Researcher: The target is the bacterial tRNA 2-thiouridine synthesizing protein A: MKHFLDITRETCPMTFVKVKLKLAQINKGEQLEVLLNEGEPLENVPRSCEEQGFKVLSNEPTDEEGKHMLVIEK

The starting binder is an antibody Fv: VH: EVQLQQSGPELVKPGASVKISCKASGYISKYAMMNWVKQSPEKSLEWIGEMLLEYEYITYNQNFKAKATLTVDQSSSTAYMQLKSLTSEDSAVYYCARMVLRRVGGYYYSMDVWGTGTTVTVSS VL: DIQMTQSPASLSASVGATVTITCRTSENINNYLAWYQQRQGKSPQLLVYAASRLEDGVPSRFSGSGSGTQYSLKINSLQSEDVARYYCQHSYRFPDTFGGGTQLEIK

Predicted structure:
Amino acid sequence: MKHFLDITRETCPMTFVKVKLKLAQINKGEQLEVLLNEGEPLENVPRSCEEQGFKVLSNEPTDEEGKHMLVIEK
Amino acid sequence: EVQLQQSGPELVKPGASVKISCKASGYISKYAMMNWVKQSPEKSLEWIGEMLLEYEYITYNQNFKAKATLTVDQSSSTAYMQLKSLTSEDSAVYYCARMVLRRVGGYYYSMDVWGTGTTVTVSS
Amino acid sequence: DIQMTQSPASLSASVGATVTITCRTSENINNYLAWYQQRQGKSPQLLVYAASRLEDGVPSRFSGSGSGTQYSLKINSLQSEDVARYYCQHSYRFPDTFGGGTQLEIK
């Protein structure tokens, strides 16, 4: 099952906080798509997810300049 | 068609609290967000906060974080906003509004359904 | 916070005229802008989202345009029923903010 979260409206530190809260609410093996901005979120959110043991499956630019879609498995 | 029916007008004394209800009729997508907006007597609009309905996650405007508390009762499809420690500065019309995400070449939000409005008057 | 400067604050025009309301933003909001109409004594109603996309049911005499930090709402062939207060709003990042509003009257 895939879930979606847009953090492009957040600024640090709420970017990863919101991702972590959402990951806590989904089941192991489910995926979360995270829309995020380039810059600090793109550097820090994937790294923080990996440090906490979540698997980053992909991290690709979107059609909208300056935004990436991150896919995380719980 | 979704409609948002708000509770009726409130006339209250300074220092009191009020709880405004916003009842949805019809289907609200789990991806929708309930927003609250203050309209002053001078007609300025201020965004109070947003609740992501599926997870009840709230983002407040910092200016309202000590003033407003947002809640929802999923079983009755009713959102609530409590305003505390009321002063004359809180006299306003308060709206709930459904915000939806539209994916049309980007990820765009808009308040496509507004509630009926609740007038709060804080008398001295 | 992103500041939204809306102009003019009030506007008077004849039926049939074309009017333009502008909204300047303190930073690029990438078309994450909506326009609302509020008639006297009524709740606001969405006119335009994504800067230029007309909400279903809104007359085609309304149009939105702009990009970056400058956006406009245009009303062609002004009707008496267009007497209202108009607001722009961004949804680019929290907190969302509104323009100060424009009161449109018929002269």
């Amino acid at each position: 099952m895939k879930h979606f979260l847009d953090i492009t409206r957040e600024t640090c530190p709420m970017t990863f906080v919101k991702v972590k809260l959402k990951l806590a609410q989904i089941n192991k093996g489910e995926q979360l798509e995270v829309l995020l901005n380039e810059g600090e979120p793109l550097e820090n959110v994937p790294r923080s997810c990996e440090e906490q043991g979540f698997k980053v499956l992909s991290n690709e630019p979107t059609d909208e300049e300056g935004k990436h879609m991150l896919v995380i498995e719980k | 068609e979704v409609q948002l029916q708000q509770s009726g007008p409130e006339l209250v004394k300074p220092g009191a609290s009020v709880k405004i209800s916003c009842k949805a009729s019809g289907y609200i997508s789990k991806y929708a967000m309930m927003n609250w907006v203050k309209q002053s007597p001078e007609k300025s609009l201020e965004w109070i906060g947003e609740m992501l309905l599926e997870y009840e996650y709230i983002t407040y405007n910092q200016n309202f974080k000590a003033k407003a508390t947002l809640t929802v009762d999923q079983s009755s499809s009713t959102a609530y906003m409590q305003l505390k420690s009321l002063t004359s500065e809180d006299s306003a019309v308060y709206y709930c509004a459904r915000m939806v995400l539209r994916r049309v070449g980007g990820y765009y939000y808009s308040m496509d359904v507004w509630g009926t409005g609740t007038t709060v008057t804080v008398s001295s | 916070d992103i500041q939204m400067t809306q102009s003019p604050a009030s506007l008077s025009a004849s039926v049939g005229a074309t009017v333009t309301i502008t909204c300047r933003t303190s930073e690029n909001i990438n078309n994450y802008l909506a326009w609302y109409q509020q008639r006297q004594g009524k709740s606001p109603q969405l006119l335009v989202y994504a800067a230029s996309r007309l909400e279903d049911g809104v007359p085609s005499r309304f149009s939105g345009s702009g990009s970056g930090t400058q956006y406009s709402l245009k009303i062609n062939s002004l009707q008496s029923e267009d007497v209202a207060r108009y607001y722009c709003q961004h949804s680019y990042r929290f907190p969302d903010t509104f323009g100060g509003g424009t009161q449109l009257e018929i002269k």

Where do they meet?

Modeller: Numbering runs sequentially along each chain; antibody residues are marked heavy or light, and unmarked ones are the target's. Heavy E50 and light D96 form salt bridges with R9, in a loop. Heavy CDR-H2 lies against the helix bearing K18, K22 and Q25, heavy CDR-H3 covers strand residues F4, D6 and L35, and light CDR-L1 reaches E64. All structures and binding effects here are computed estimates, untested by experiment.

Researcher: With that design as the template, what affinity change is expected from light Y32→K?

Modeller: A large increase. The tyrosine in CDR-L1 hydrogen-bonds to E64 and K67, whereas lysine forms a salt bridge with E64, which plausibly drives the gain. Heavy Y107 adds a backbone hydrogen bond to E64 but leaves F4, and light D96 loses its bridge to R9. This becomes the template.

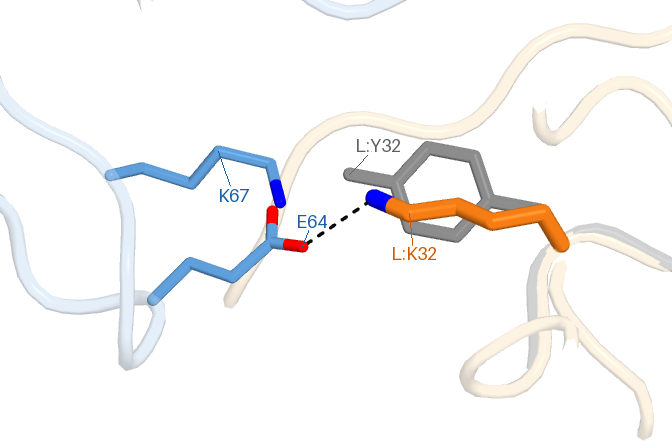
Light Y32→K near E64 and K67, with the old side chain gray, the new one orange and target residues blue. Here and below, any dashes link polar atoms that lie close in one sampled model; the discussion ignores those that don't recur across predictions.

Researcher: In the model, does light F94→R tighten or loosen the complex?

Modeller: It loosens it. The phenylalanine in CDR-L3 rests against R9 and E10 and shares a backbone hydrogen bond with R9. Arginine keeps only the R9 packing and brings like charges together, which new heavy CDR-H2 contacts apparently cannot offset. The template stays.

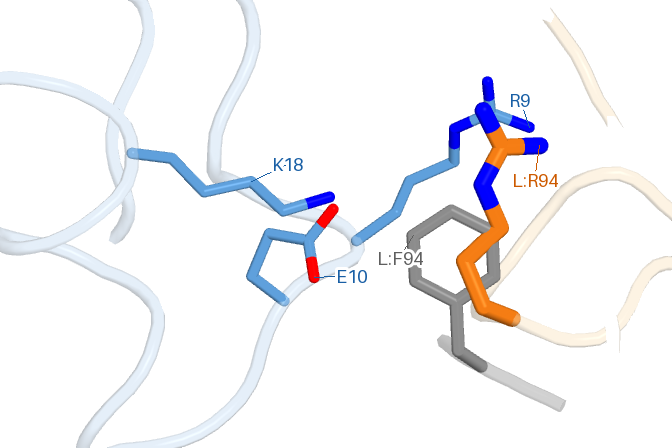
Light F94→R with R9, E10 and K18.

Researcher: After heavy G105→S, is the binder predicted to attach better?

Modeller: No, about as before. Either residue at this CDR-H3 position only grazes D63. Heavy R103 gains a salt bridge with D63, without evident benefit, and the swap is dropped.

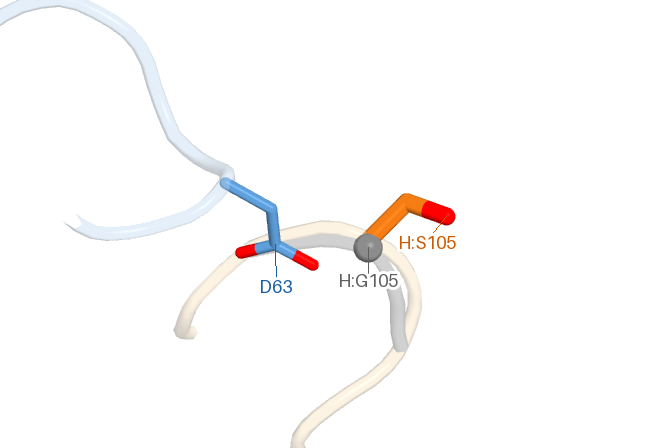
Heavy G105→S beside D63.

Researcher: Is the light S91→E variant a stronger or weaker predicted binder?

Modeller: Weaker, so it is set aside. An acid near R9 sounds attractive, but this CDR-L3 glutamate, like the serine, hardly reaches it. Heavy Y107 even picks up T62, so the contacts leave the loss unexplained.

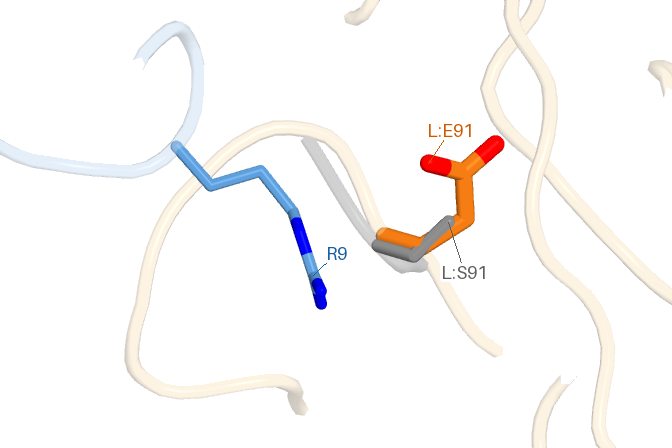
Light S91→E beside R9.

Researcher: Were the binder to carry heavy Y55→T, how would it fare?

Modeller: Likely on par with the template, which stays. The tyrosine in CDR-H2 lies across L21, K22 and Q25, while threonine keeps only Q25. The ring's extra reach along the helix seems to contribute little.

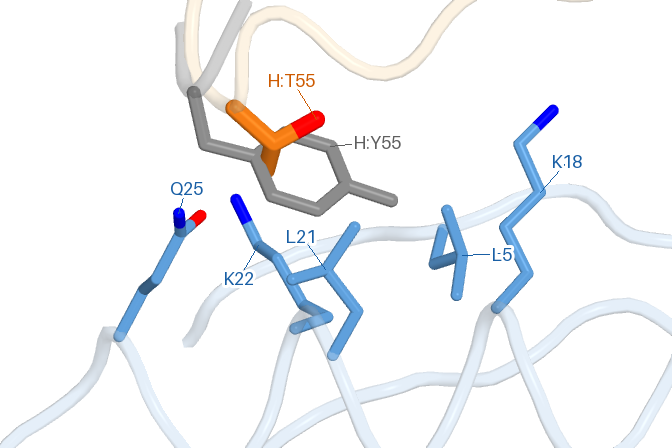
Heavy Y55→T near L21, K22 and Q25.

Researcher: What is the expected affinity change for heavy M33→Q?

Modeller: An increase, making this the new template. Both side chains only brush R9 from CDR-H1, but light D96 regains its salt bridge with R9 and heavy Y107 settles against T62. A polar amide may suit the charged surroundings of R9 better than methionine, though the effect looks indirect.

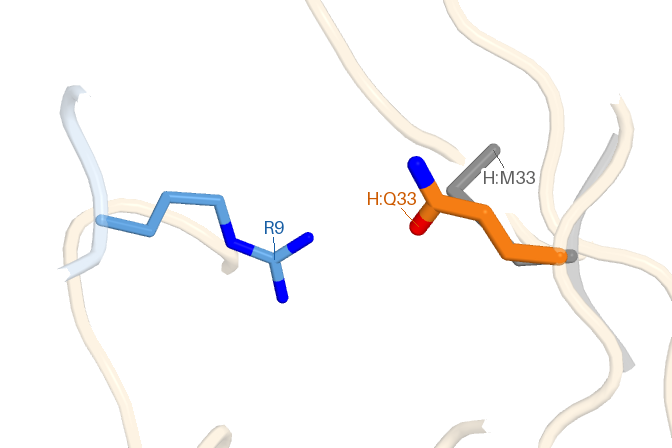
Heavy M33→Q beside R9.

Researcher: Does heavy E54→Y + heavy M99→D + light F94→R tighten or loosen the modelled complex?

Modeller: It loosens it. The binder adopts a different pose, where heavy D99 bridges to R9 but heavy Y54 loses the glutamate's faint contact with H3 and K22. Light R94 again puts positive charge beside R9 and gives up the backbone bond. That swap is unfavorable alone, but the other two cannot be judged separately. None is kept.

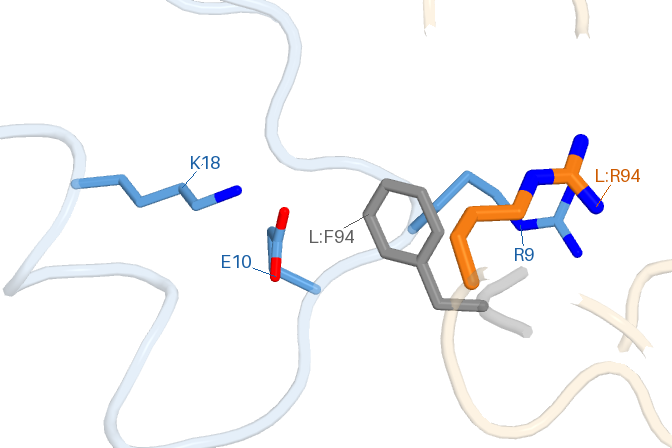
Light F94→R with R9, E10 and K18.

Researcher: Does heavy Y55→D make the binder attach better in the prediction?

Modeller: No, much the same. Aspartate trades the ring's packing on K22 for a salt bridge and still touches Q25. Exposed salt bridges often barely repay the cost of displacing water, which may apply here. The template is unchanged.

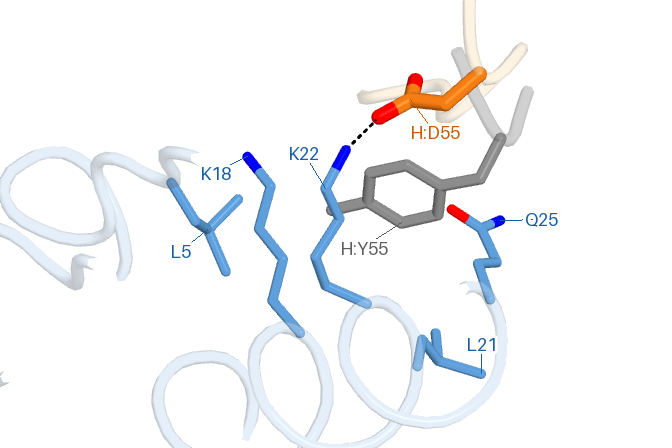
Heavy Y55→D near K22 and Q25.

Researcher: Is heavy Y57→N + light K32→R + light Y92→F predicted to be stronger or weaker?

Modeller: Weaker. In CDR-H2, heavy Y57 packs against K18 and L21, whereas asparagine scarcely meets K18. Light R32 keeps the E64 bridge but comes close to the positive K67. Light position 92 skims T8 and R9 either way, and heavy Y107 leaves T62. Lost packing or repulsion could be responsible, and all three swaps are discarded.

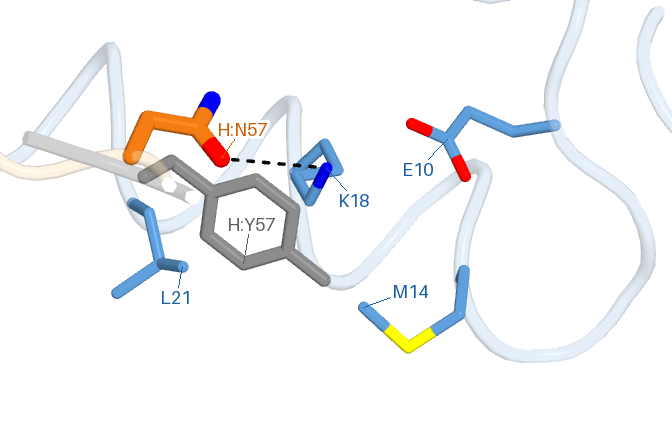
Heavy Y57→N near K18 and L21.

Researcher: How would a binder with heavy Y31→F + heavy E50→S + light S91→D fare?

Modeller: Likely far worse, so the template stands. No reliable pose emerges, leaving no new contacts to read. Heavy Y31 has no stable contact in the template and light S91 hardly any, but heavy E50 bridges to R9. Removing that acid is the natural suspect, though this trial does not isolate it.

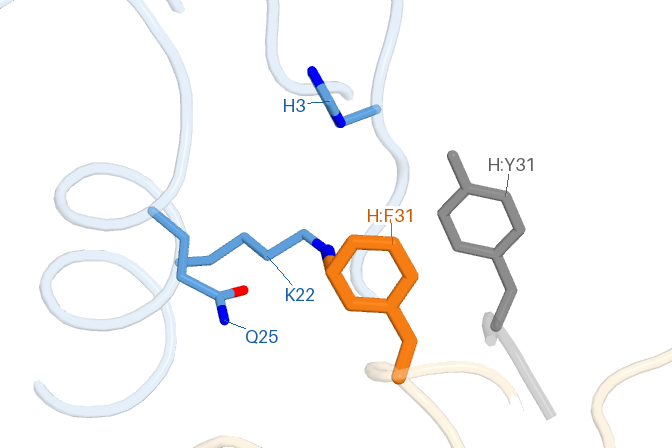
Heavy Y31→F with H3, K22 and Q25.

Researcher: What affinity change is expected for light K32→I?

Modeller: A large decrease. Isoleucine cannot form the E64 salt bridge and merely grazes K67, while heavy Y107 loses T62. Since lysine also outperforms tyrosine, this position appears to favor a positive charge that reaches E64. The lysine stays.

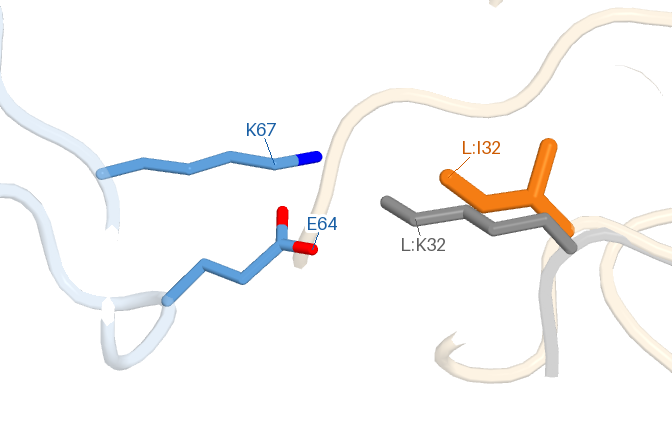
Light K32→I near E64 and K67.

Researcher: In the model, does heavy L101→V + heavy G105→H + light F94→E tighten the complex or loosen it?

Modeller: It loosens it greatly, and the binder cannot be placed with confidence. The swaps shorten heavy L101, which packs against F4 from CDR-H3, add bulk near D63, and remove the ring lying on R9 and E10. Any of these could matter, and none carries forward.

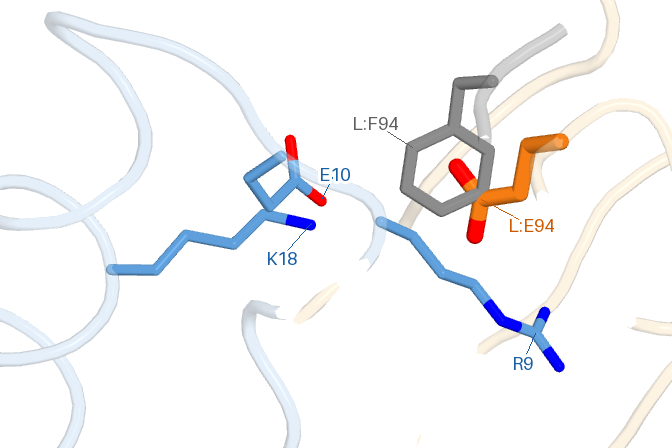
Light F94→E with R9, E10 and K18.

Researcher: After heavy L101→F + heavy G105→S + light R93→P, is attachment predicted to improve?

Modeller: No, it is far poorer. The pose changes, with heavy F101 against N37 and G66 instead of F4. Heavy S105 loses touch with D63, and light P93 lacks the arginine's packing on R9. The serine is neutral alone in an earlier template, so suspicion falls on the larger ring or on proline constraining CDR-L3. The template stays.

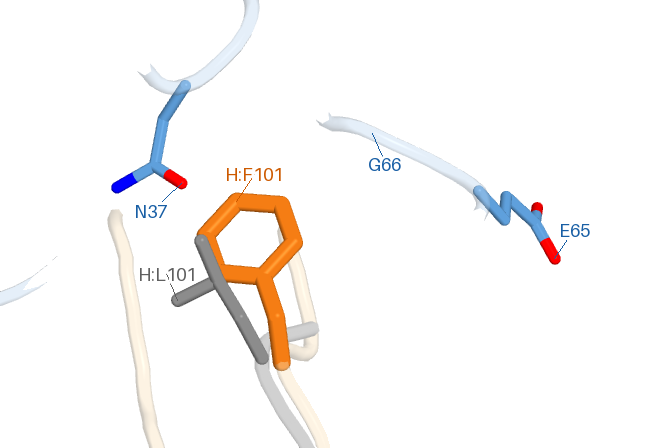
Heavy L101→F near N37, E65 and G66, with the old binder laid onto the new pose.

Researcher: Is heavy L52→I + heavy Y55→D + heavy Y57→N a stronger or weaker binder in the model?

Modeller: Stronger, and it becomes the template. Heavy I52 gives up the leucine's slight contact with L5 and K18. Heavy D55 bridges to K22 and makes a backbone hydrogen bond with Q25. Heavy N57 loses the tyrosine's L21 contact but both packs against and hydrogen-bonds to K18, and light R93 now rests on T11. Short polar groups plausibly suit these helix lysines. Still, the aspartate is neutral alone and the asparagine also appears in a weaker variant, so the credit goes to the combination.

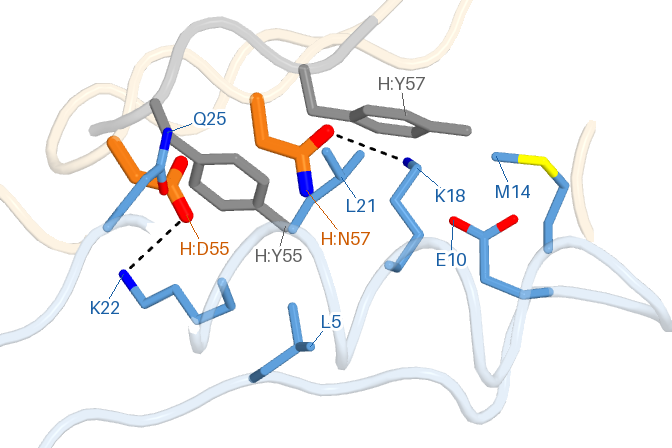
Heavy Y55→D + heavy Y57→N along K18, L21, K22 and Q25.

Researcher: Were the binder to carry heavy Y107→W, how would it compare?

Modeller: Likely on par. Tryptophan at this CDR-H3 position keeps the L35 packing and the backbone bond to E64, and exchanges T62 for contact with F4, E64 and M69. Covering more surface brings no evident gain, so the tyrosine stays.

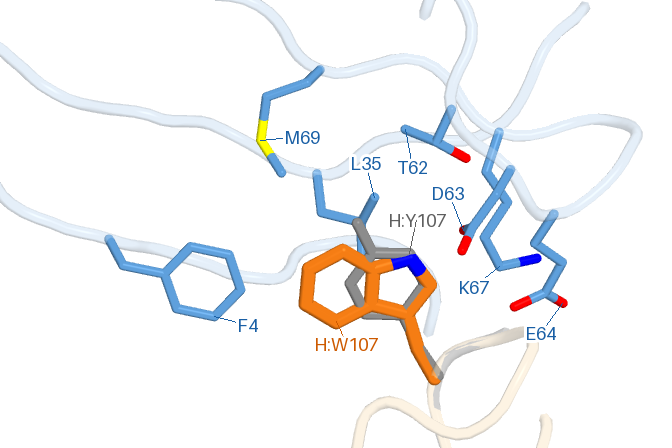
Heavy Y107→W among F4, L35, T62, E64 and M69.

Researcher: What is the expected affinity change for heavy G106→A + heavy Y107→E + light Y92→R?

Modeller: A large decrease, so the template holds. Heavy A106 packs against E64, which the glycine only brushes. Heavy E107 keeps L35 but loses T62 and the backbone bond, and sets a negative charge beside E64. Light R92, like the tyrosine, skims T8 and R9. Elsewhere heavy D55 gains packing on Q25, but heavy Q33 loses a hydrogen bond it has with R9 in this template, and light R93 leaves T11. Repulsion at E64 is a plausible cause, though it is not isolated.

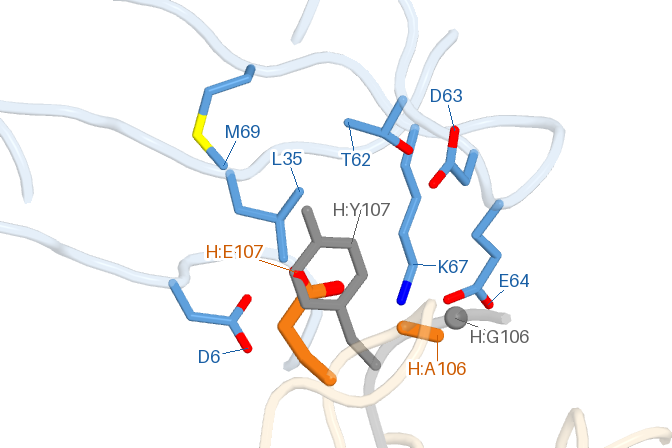
Heavy G106→A + heavy Y107→E near L35, T62, D63 and E64.

Researcher: Which design is best overall?

Modeller: The one carrying light Y32→K + heavy M33→Q + heavy L52→I + heavy Y55→D + heavy Y57→N. It is predicted to bind far better than the start, with a confidently modelled interface: VH: EVQLQQSGPELVKPGASVKISCKASGYISKYAQMNWVKQSPEKSLEWIGEMILEDENITYNQNFKAKATLTVDQSSSTAYMQLKSLTSEDSAVYYCARMVLRRVGGYYYSMDVWGTGTTVTVSS VL: DIQMTQSPASLSASVGATVTITCRTSENINNKLAWYQQRQGKSPQLLVYAASRLEDGVPSRFSGSGSGTQYSLKINSLQSEDVARYYCQHSYRFPDTFGGGTQLEIK

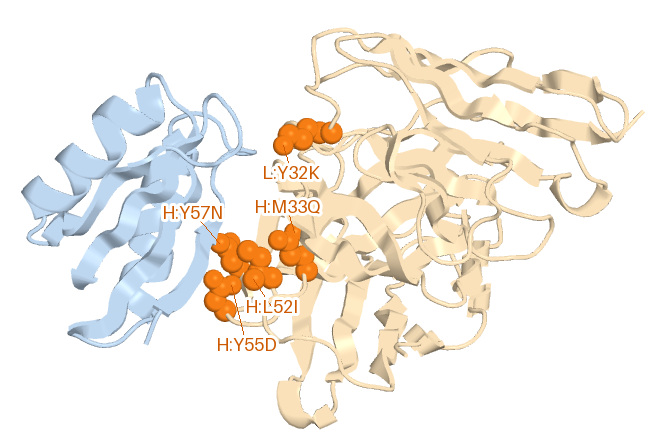
The whole final complex, with the target pale blue, the binder pale orange and side chains that differ from the start as orange spheres.

Researcher: What does this target want from a binder?

Modeller: The predictions favor acidic and polar partners around R9, here heavy E50, light D96 and heavy Q33, with light F94 supplying a ring and a backbone bond. They favor lysine at light 32 for E64. Along the helix they favor heavy D55 and heavy N57 facing K22 and K18, taken together with heavy I52; heavy E54 and heavy T59 also engage those lysines. Over the strands, the best model keeps heavy L101 on F4, heavy Y109 on D6 and an aromatic at heavy 107 on L35, where tyrosine and tryptophan do equally well.

The predictions argue against arginine at light 94, isoleucine at light 32 and glutamate at light 91. Less certainly, since these swaps come in groups, they discourage removing heavy E50, resizing heavy L101 or placing an acid beside E64.